Fitting a minibinder to the helical face of a PTS EIIB domain

The surface we are covering is a short helix with exposed leucines and methionines, bordered by polar and charged side chains. It belongs to a PTS EIIB type-4 domain-containing protein from an Erysipelotrichaceae bacterium.

Here is the target: MRDIVYIRLDDRLVHGQIVAVWLNDMKCDVLCVIDDKAATNSLQQMLLRMAVPKSTNFELLTVEEGAKYLLEEIDEKIFLIVGEIETITRLVDLGVPIKEVNLGNLGNRSDRKQYTKAIWLSDTEKQEIEKLVARDIEVNVHLVPNEKKFSALEALK

And here is the starting binder, 91 residues long: DNELKLKSITLTNVKPNVRRLTFSFVDDDGRDYVYVFFFSKDSDKEKIRNFIKVVRILLKRLDDDDDDDDDDEIKKRARRTLKVLQELLNQ

Predicted complex (target, then binder):
């Protein structure tokens, strides 16, 4: 299968300068975004493609397309971005081996509580994180490459 | 499928040659999306053409939807943004 070198959870998906900073720090062949809503919306496809540097190989896929893509026997290194915690669960259920997920940004929303400066979570999303950890998937908070990771469960206390 | 409703559009002078264009949307499920682009008014003509395409699509959608008075203010902002982008392209 393709080598998933990093998984970022960011509800903004791709936004210019953040992606450029991460891609300079990571040695990856493809920036892959997996999000059902974005992958099926032509305006959002246009906006996301405009946010990615032209020199970057970019894939924008639904969860089902993304699972097939990641499971293909191709020697490529993938930087994976997802917009929702549930997307990780769905990829795992489709057979994608995931060992670690990094919470990058989850913004303010009426059903969410703030746990860190950049991480707001609903009660449902907190339960989803707990379920991932129960499946031996490490969930960390990692905002920028140069800062230390820390456990999402510790942030939820 | 899931439609994006434009919440705001802002074009800002950052430096004499640098502009920042920001779109803010919400989808049917209440999820927010923000897109921020930096571009050179002098050397990024292709980006400016692409921004014009996006704003024209948004204005067409707003003109077809007349059931919200907030649309009038957003339409005015989008039209002003379109005019500025067109002027930058023609310099």
């Amino acid at each position: 299968m393709r080598d998933i070198v990093y998984i970022r959870l960011d509800d903004r998906l791709v936004h210019g300068q953040i992606v450029a900073v991460w891609l300079n720090d990571m040695k990856c062949d493809v920036l892959c975004v997996i999000d059902d809503k974005a992958a099926t919306n032509s305006l959002q496809q246009m906006l996301l493609r405009m946010a990615v540097p032209k020199s970057t190989n970019f894939e924008l896929l639904t969860v089902e397309e993304g699972a097939k893509y990641l499971l293909e026997e191709i020697d490529e290194k993938i930087f994976l971005i997802v917009g929702e915690i549930e997307t990780i669960t769905r990829l795992v259920d489709l057979g994608v081996p995931i060992k670690e997920v990094n919470l990058g940004n989850l913004g303010n929303r009426s059903d969410r509580k703030q746990y860190t400066k950049a991480i707001w979570l609903s009660d449902t999303e907190k339960q989803e994180i707990e379920k991932l950890v129960a499946r031996d998937i490490e969930v960390n908070v990692h905002l920028v490459p140069n800062e230390k990771k820390f456990s999402a469960l510790e942030a939820l206390k | 499928d899931n439609e994006l409703k434009l919440k705001s559009i802002t074009l800002t002078n950052v430096k004499p040659n640098v502009r920042r264009l920001t779109f803010s949307f919400v989808d049917d499920d209440g999820r927010d999306y923000v897109y921020v682009f930096f571009f050179s008014k002098d050397s990024d003509k292709e980006k400016i053409r692409n921004f014009i395409k996006v704003v024209r699509i948004l204005l067409k959608r707003l003109d077809d939807d007349d059931d919200d008075d907030d649309d009038d203010e957003i339409k005015k902002r989008a039209r002003r943004t379109l005019k500025v982008l067109q002027e930058l392209l023609n310099q």

Every structure here is modelled, and each gain or loss in binding is a computer's assessment of that model, with nothing measured.

At the start, binder strands 2 and 3 lay F23, F25, Y35 and F37 against the target's L47, and Y35 also hydrogen-bonds to the target's Q44. The binder's first helix covers the target's M46 and M50. Around the rim, binder D27 and D29 pair with target K37, and binder E46 with target K54. Changes are always in the binder, and each mutant is built on and compared with the best design so far, which we call the template.

We begin with L4V/L58Q, and predicted affinity is essentially unchanged. In the binder's N-terminal loop, valine rests on the target's Q44 as leucine did. In helix 1, Q58 settles against the target's L43, which leucine only grazed, while neighboring I57 loses the target's M46. These small trades seem to cancel, and we keep the template.

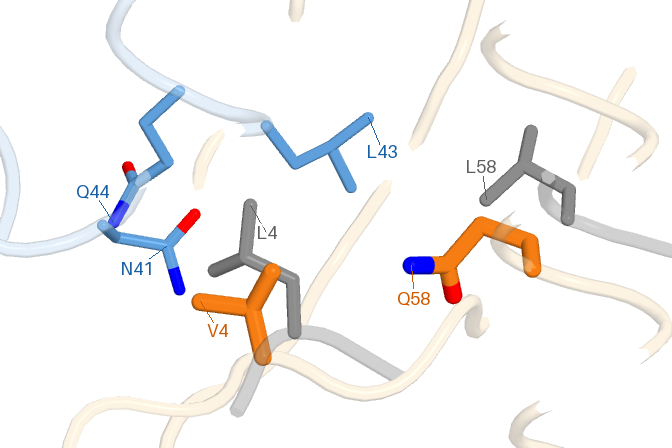
L4V/L58Q beside target N41, L43 and Q44, with old side chains in gray, new ones in orange and target residues in blue. Throughout, dashed lines are the polar contacts of just the one model drawn; the text goes by what most predictions agree on, which may be fewer bonds.

With L4I/F23I/R31H/L58H, computed binding goes down sharply. The model finds no reliable placement for the binder, so there are no new contacts to read. The changes remove the F23 ring from the target's L47, and the arginine that paired with the target's D35 and E84, but we cannot apportion the blame.

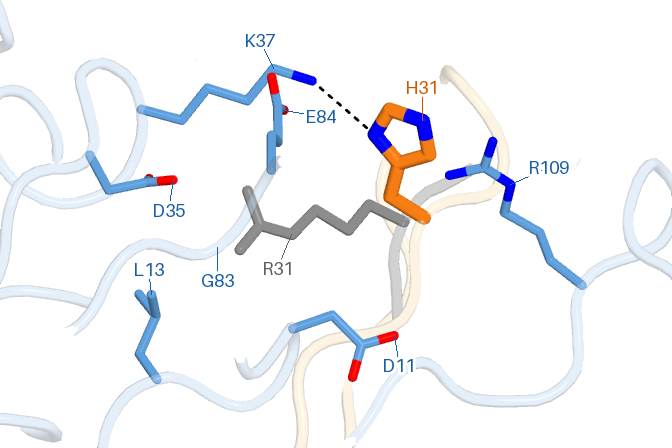
R31H and its target surroundings, including D11, D35 and E84.

D1Y/F23L/V54A is disfavored by the calculation. Leucine at 23 hardly reaches the target's L47. In helix 1, V54 lay against the target's M46, L47 and M50, whereas alanine only brushes M46. Y1 finds no lasting partner. The likely cost is thinner cover over the hydrophobic patch.

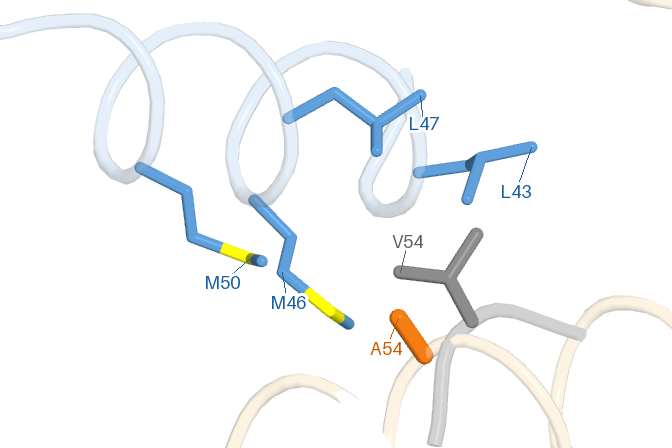
V54A facing target L43, M46, L47 and M50.

For D32S/N50H, computed binding holds about level. Position 32, on strand 3, skims the target's D11 with either side chain, and histidine at 50 leans on the target's M50 as asparagine did. With so little altered at the interface, the template stays.

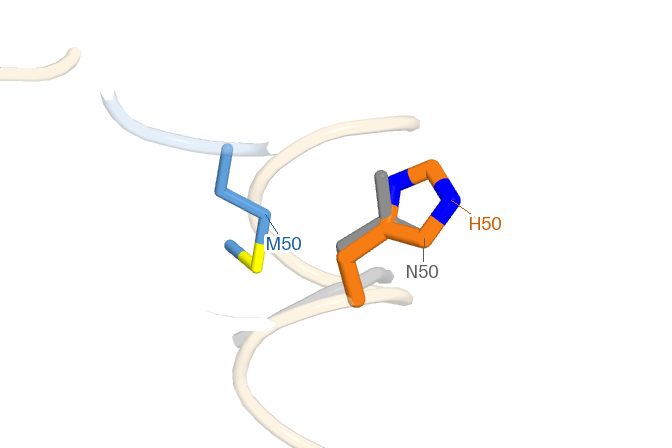
N50H next to target M50.

Next comes Y33E/F51Q/V55P/L59I, and predicted affinity decreases steeply. No dependable complex emerges. Binder Y33 had rested on the target's Q44 and F51 on its M50, while V55 and L59 had no stable contact with it. Proline lacks the backbone hydrogen a helix needs, so V55P may damage helix 1, though it is not tested alone.

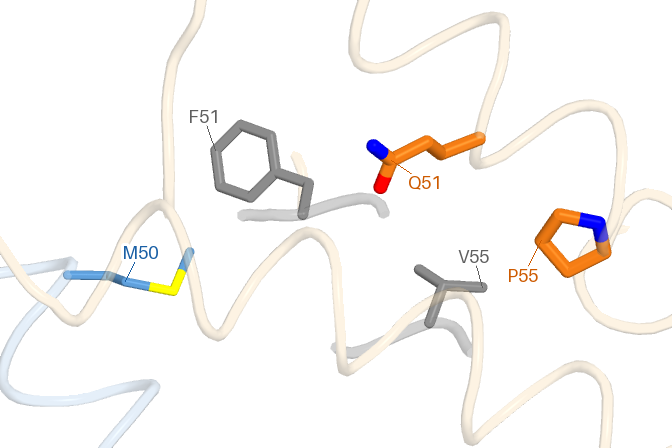
F51Q and V55P near target M50, with the mutant laid onto the earlier design's pose.

D1S/N2V/E3Q/R31V leaves predicted affinity about where it was. Valine at 31 gives up the arginine's salt bridges to the target's D35 and E84 and its hydrogen bond to the D11 backbone. Binder D27 and D29 also let go of target K37. Meanwhile V2 lies against K37 and keeps the backbone hydrogen bond to target N41, and positions 1 and 3 remain marginal. We keep the template, but these rim salt bridges look replaceable, perhaps because water competes for exposed charges.

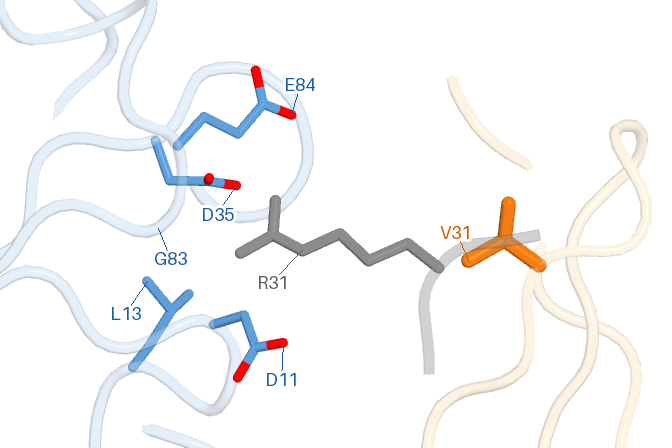
R31V with target D11, D35 and E84 among its neighbors.

The calculation strongly disfavors F37V/E46A. On strand 3, F37 spanned the target's L47, M50 and A51, and valine reaches only A51. Alanine at 46 cannot make the salt bridge to the target's K54. Either loss could matter, and a new contact between binder V36 and target H15 does not appear to compensate.

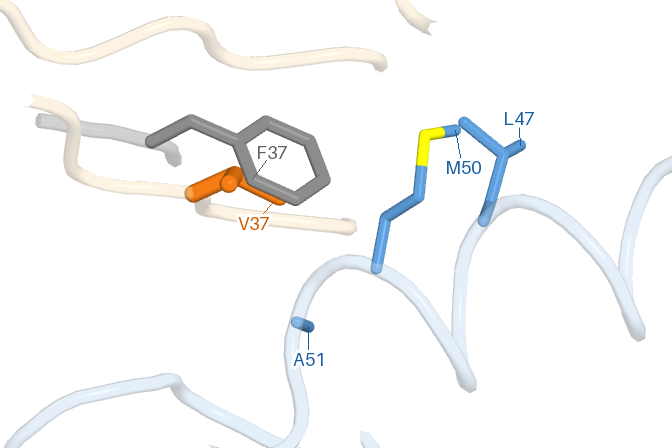
F37V opposite target L47, M50 and A51.

With Y35S/F51I, computed binding goes down. Tyrosine 35 did two jobs, hydrogen-bonding to the target's Q44 and covering its L47 and L48. Serine is too short for either and just grazes L47. Isoleucine at 51 still meets the target's M50, so suspicion falls on the lost tyrosine.

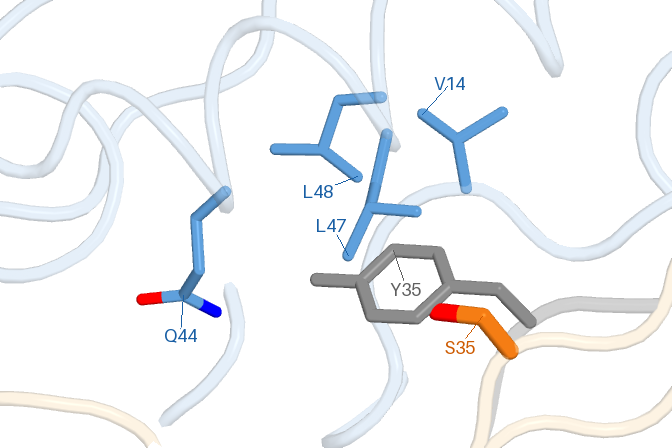
Y35S among target V14, Q44, L47 and L48.

N2Y/F51I makes no appreciable difference to predicted affinity. Y2 keeps the backbone hydrogen bond to the target's N41, lies against K37 and N41, and adds a hydrogen bond to Q44. Against that, I51 only brushes the target's M50, and binder D27 loses its salt bridge. The template stays. Seeing F51I tolerated here strengthens the case that Y35S caused the previous drop.

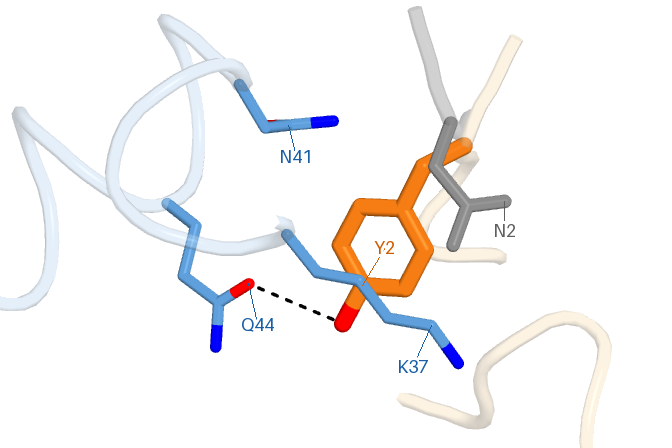
N2Y alongside target K37, N41 and Q44.

For F23R/D32E/L58E, predicted affinity decreases greatly. The binder has no convincing position on the target. F23 had covered the target's L47 and L58 sat at the edge of its L43, so two charges arrive beside hydrophobic side chains. Burying them would be costly, which is a plausible explanation. Position 32 had hardly any contact to lose.

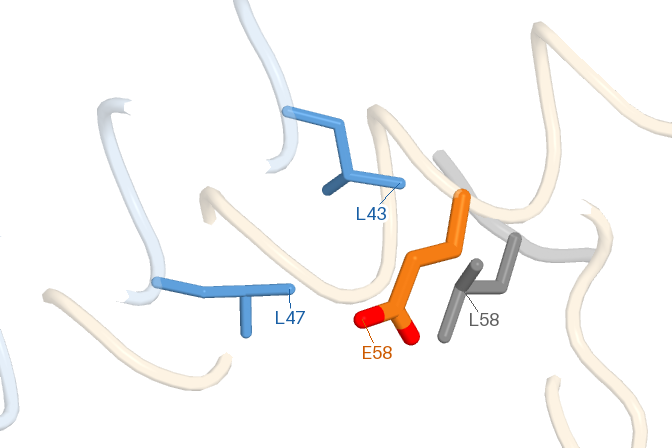
L58E near target L43 and L47.

Now V36E/F37Y/F51Q, and computed binding goes up. Tyrosine at 37 keeps the ring's contacts with the target's L47, M50 and A51, and adds a hydrogen bond to the L47 backbone. E36 has no stable partner, and Q51 makes only glancing contact with M50. Adding a hydrogen bond while preserving the packing is the likeliest source of the gain, though the changes are not separated. This mutant becomes the template.

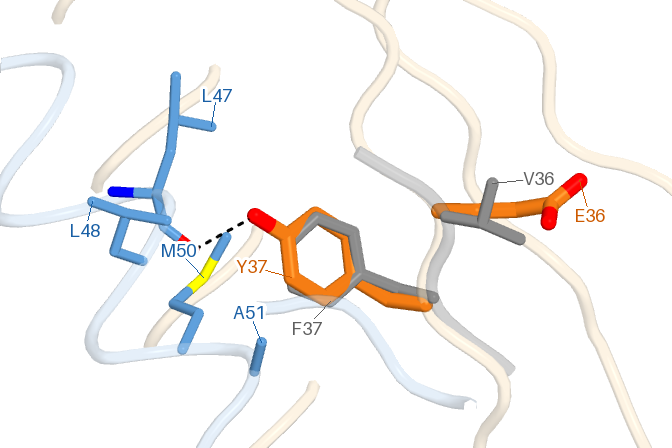
F37Y and V36E with target L47, L48, M50 and A51.

Y33L/Y35G is heavily disfavored by the calculation. The model can no longer seat the binder with any certainty. In this template Y33 scarcely meets the target's Q44, whereas Y35 bonds to it and covers L47 and L48. Glycine removes all of that and may also loosen strand 3, in keeping with what serine suggested.

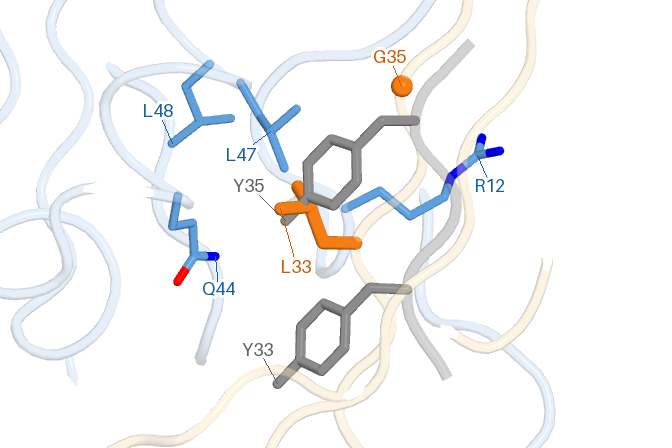
Y33L/Y35G with target R12, Q44, L47 and L48.

With V18I/S24I, predicted affinity increases. Neither strand 2 position holds a contact with the target, before or after, so there is no direct explanation. Elsewhere, binder F25 gains the target's Q44, D27 lies against K37, and R31 pairs with D35 and moves away from the like charge of R109. Isoleucine suits strands and may firm up the sheet. We carry both changes forward.

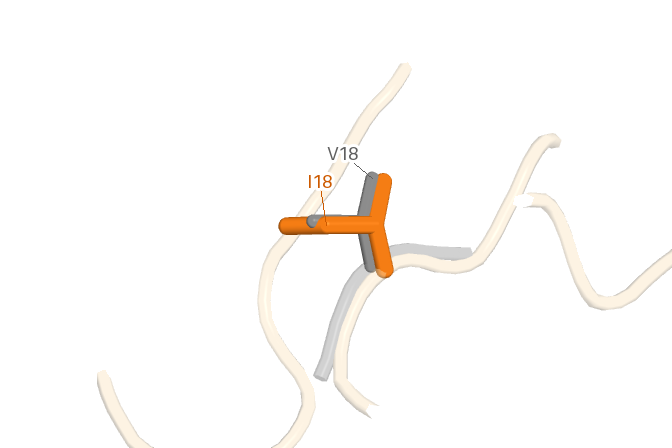
V18I, with the old binder laid onto the new pose and no target residue close enough to draw.

D1A/L4E sends computed binding far down. Position 1 had only a faint contact to lose, but L4 rested on the target's N41 and Q44. Glutamate instead forms a salt bridge to the target's K37, while binder D29 loses its own bridge to that lysine and F25 loses Q44. The new charge seems to trade away packing just to take over an existing partner.

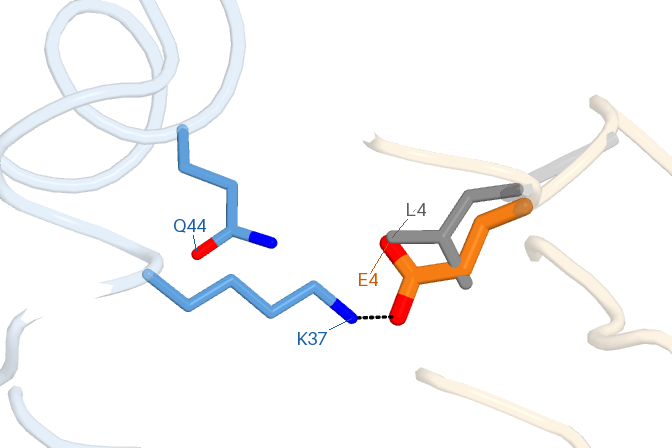
L4E with target K37 and Q44, the old binder laid onto the new pose.

For F25L/K53E/T81I, we see a large decrease in predicted affinity. F25 covered the target's L43, Q44 and L47, and leucine only skims L43 and L47. In helix 1, K53 lay along the target's M46, a contact glutamate does not keep. I81, in helix 2, has no lasting contact here, and the rim salt bridges of binder D29 and R31 disappear. Lost packing at 25 and 53 is the probable cause.

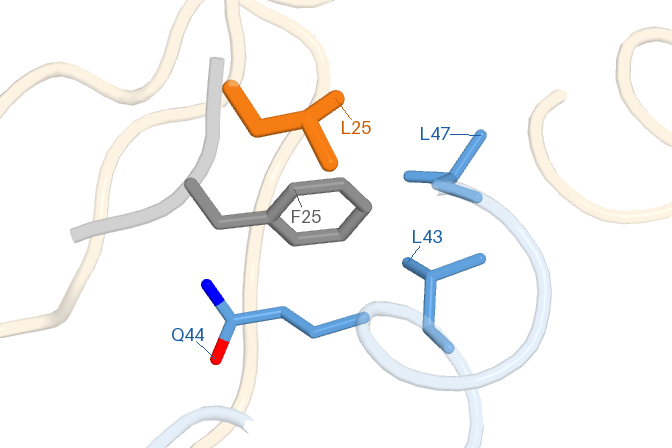
F25L over target L43, Q44 and L47.

The calculation comes out strongly against E3R/D27N/Y35W. No trustworthy arrangement of the pair is found. Position 3 had no stable contact, but D27N removes the charge that paired with the target's K37. Tryptophan at 35 is bulkier than tyrosine and lacks its hydroxyl, so it may not fit among the target's Q44, L47 and L48. Since the D27 bridge has been lost before without a net penalty, tryptophan is the stronger suspect.

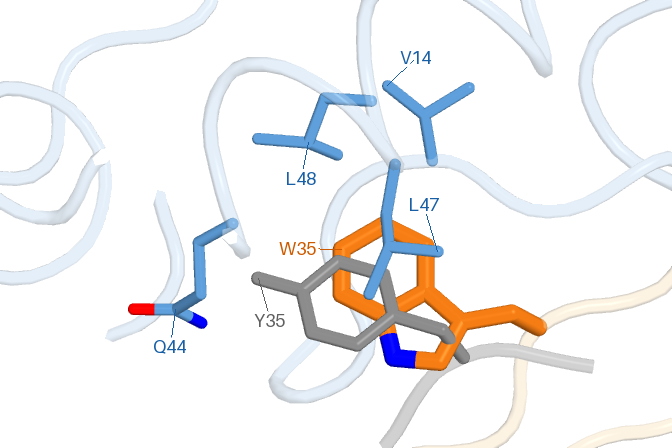
Y35W set against target V14, Q44, L47 and L48.

With E3F/N50D/R77Q/T81I, computed binding goes up. The binder shifts on the target, and I81 now brings helix 2 onto the target's M50. D50 moves from M50 to the target's K54, a suitable neighbor for an acid, and binder Q51 hydrogen-bonds to the M50 backbone. Q77 grazes the target's L43, F3 has no lasting contact, and D27 releases K37. Fuller enclosure of M50 may explain the gain, but T81I also appeared in a mutant that fell badly, so its value may depend on the pose and the accompanying changes. This becomes the template.

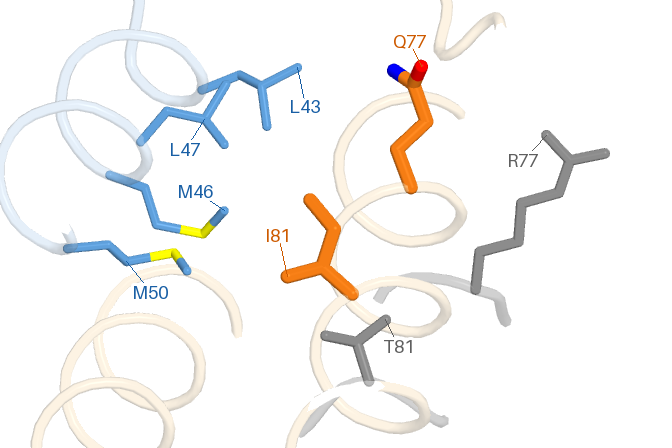
T81I and R77Q near target L43, M46, L47 and M50, with the old binder laid onto the new pose.

That last template is the best design overall, with a confidently modelled interface and predicted affinity far above the start. It carries E3F/V18I/S24I/V36E/F37Y/N50D/F51Q/R77Q/T81I.

Its sequence is: DNFLKLKSITLTNVKPNIRRLTFIFVDDDGRDYVYEYFFSKDSDKEKIRDQIKVVRILLKRLDDDDDDDDDDEIKKQARRILKVLQELLNQ

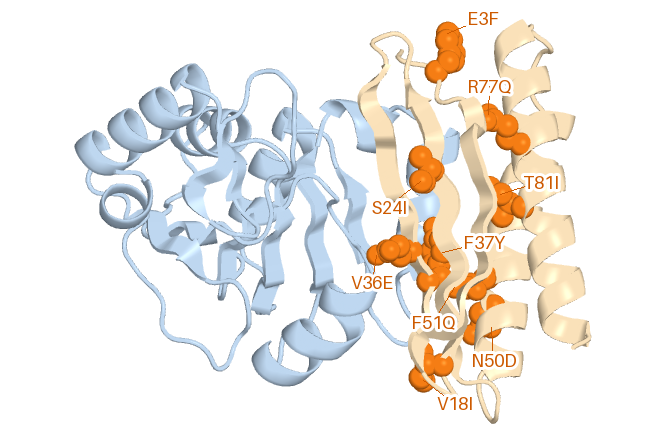
The whole final complex, with the target pale blue, the binder pale orange and side chains that differ from the start as orange spheres.

So what does this target want? The predictions favor aromatic cover over its L43, L47 and L48, supplied by binder F23, F25 and Y35. Tyrosine suits 35, where it also bonds to the target's Q44, and 37, where it covers M50 and A51 and bonds to the L47 backbone. They also favor hydrophobic side chains around the target's M46 and M50, provided in the final pose by binder V54, V55, L58, I81 and L85. Binder position 51 can be polar, with glutamine bonding to the M50 backbone, and position 4 does well with leucine or valine against Q44.

The rim is more forgiving in these models. The starting salt bridges are absent from the final design, binder E36 now pairs with target R12, and like charges remain close, binder R31 to target K37 and R109, and binder K53 to target K54. The calculations lean against shrinking the central aromatics or V54, tryptophan at 35, proline in helix 1, and charges at 4, 23 or 58. Each of those warnings comes from mutants with several changes, but together they favor keeping the hydrophobic patch covered and adding hydrogen bonds where that cover is preserved.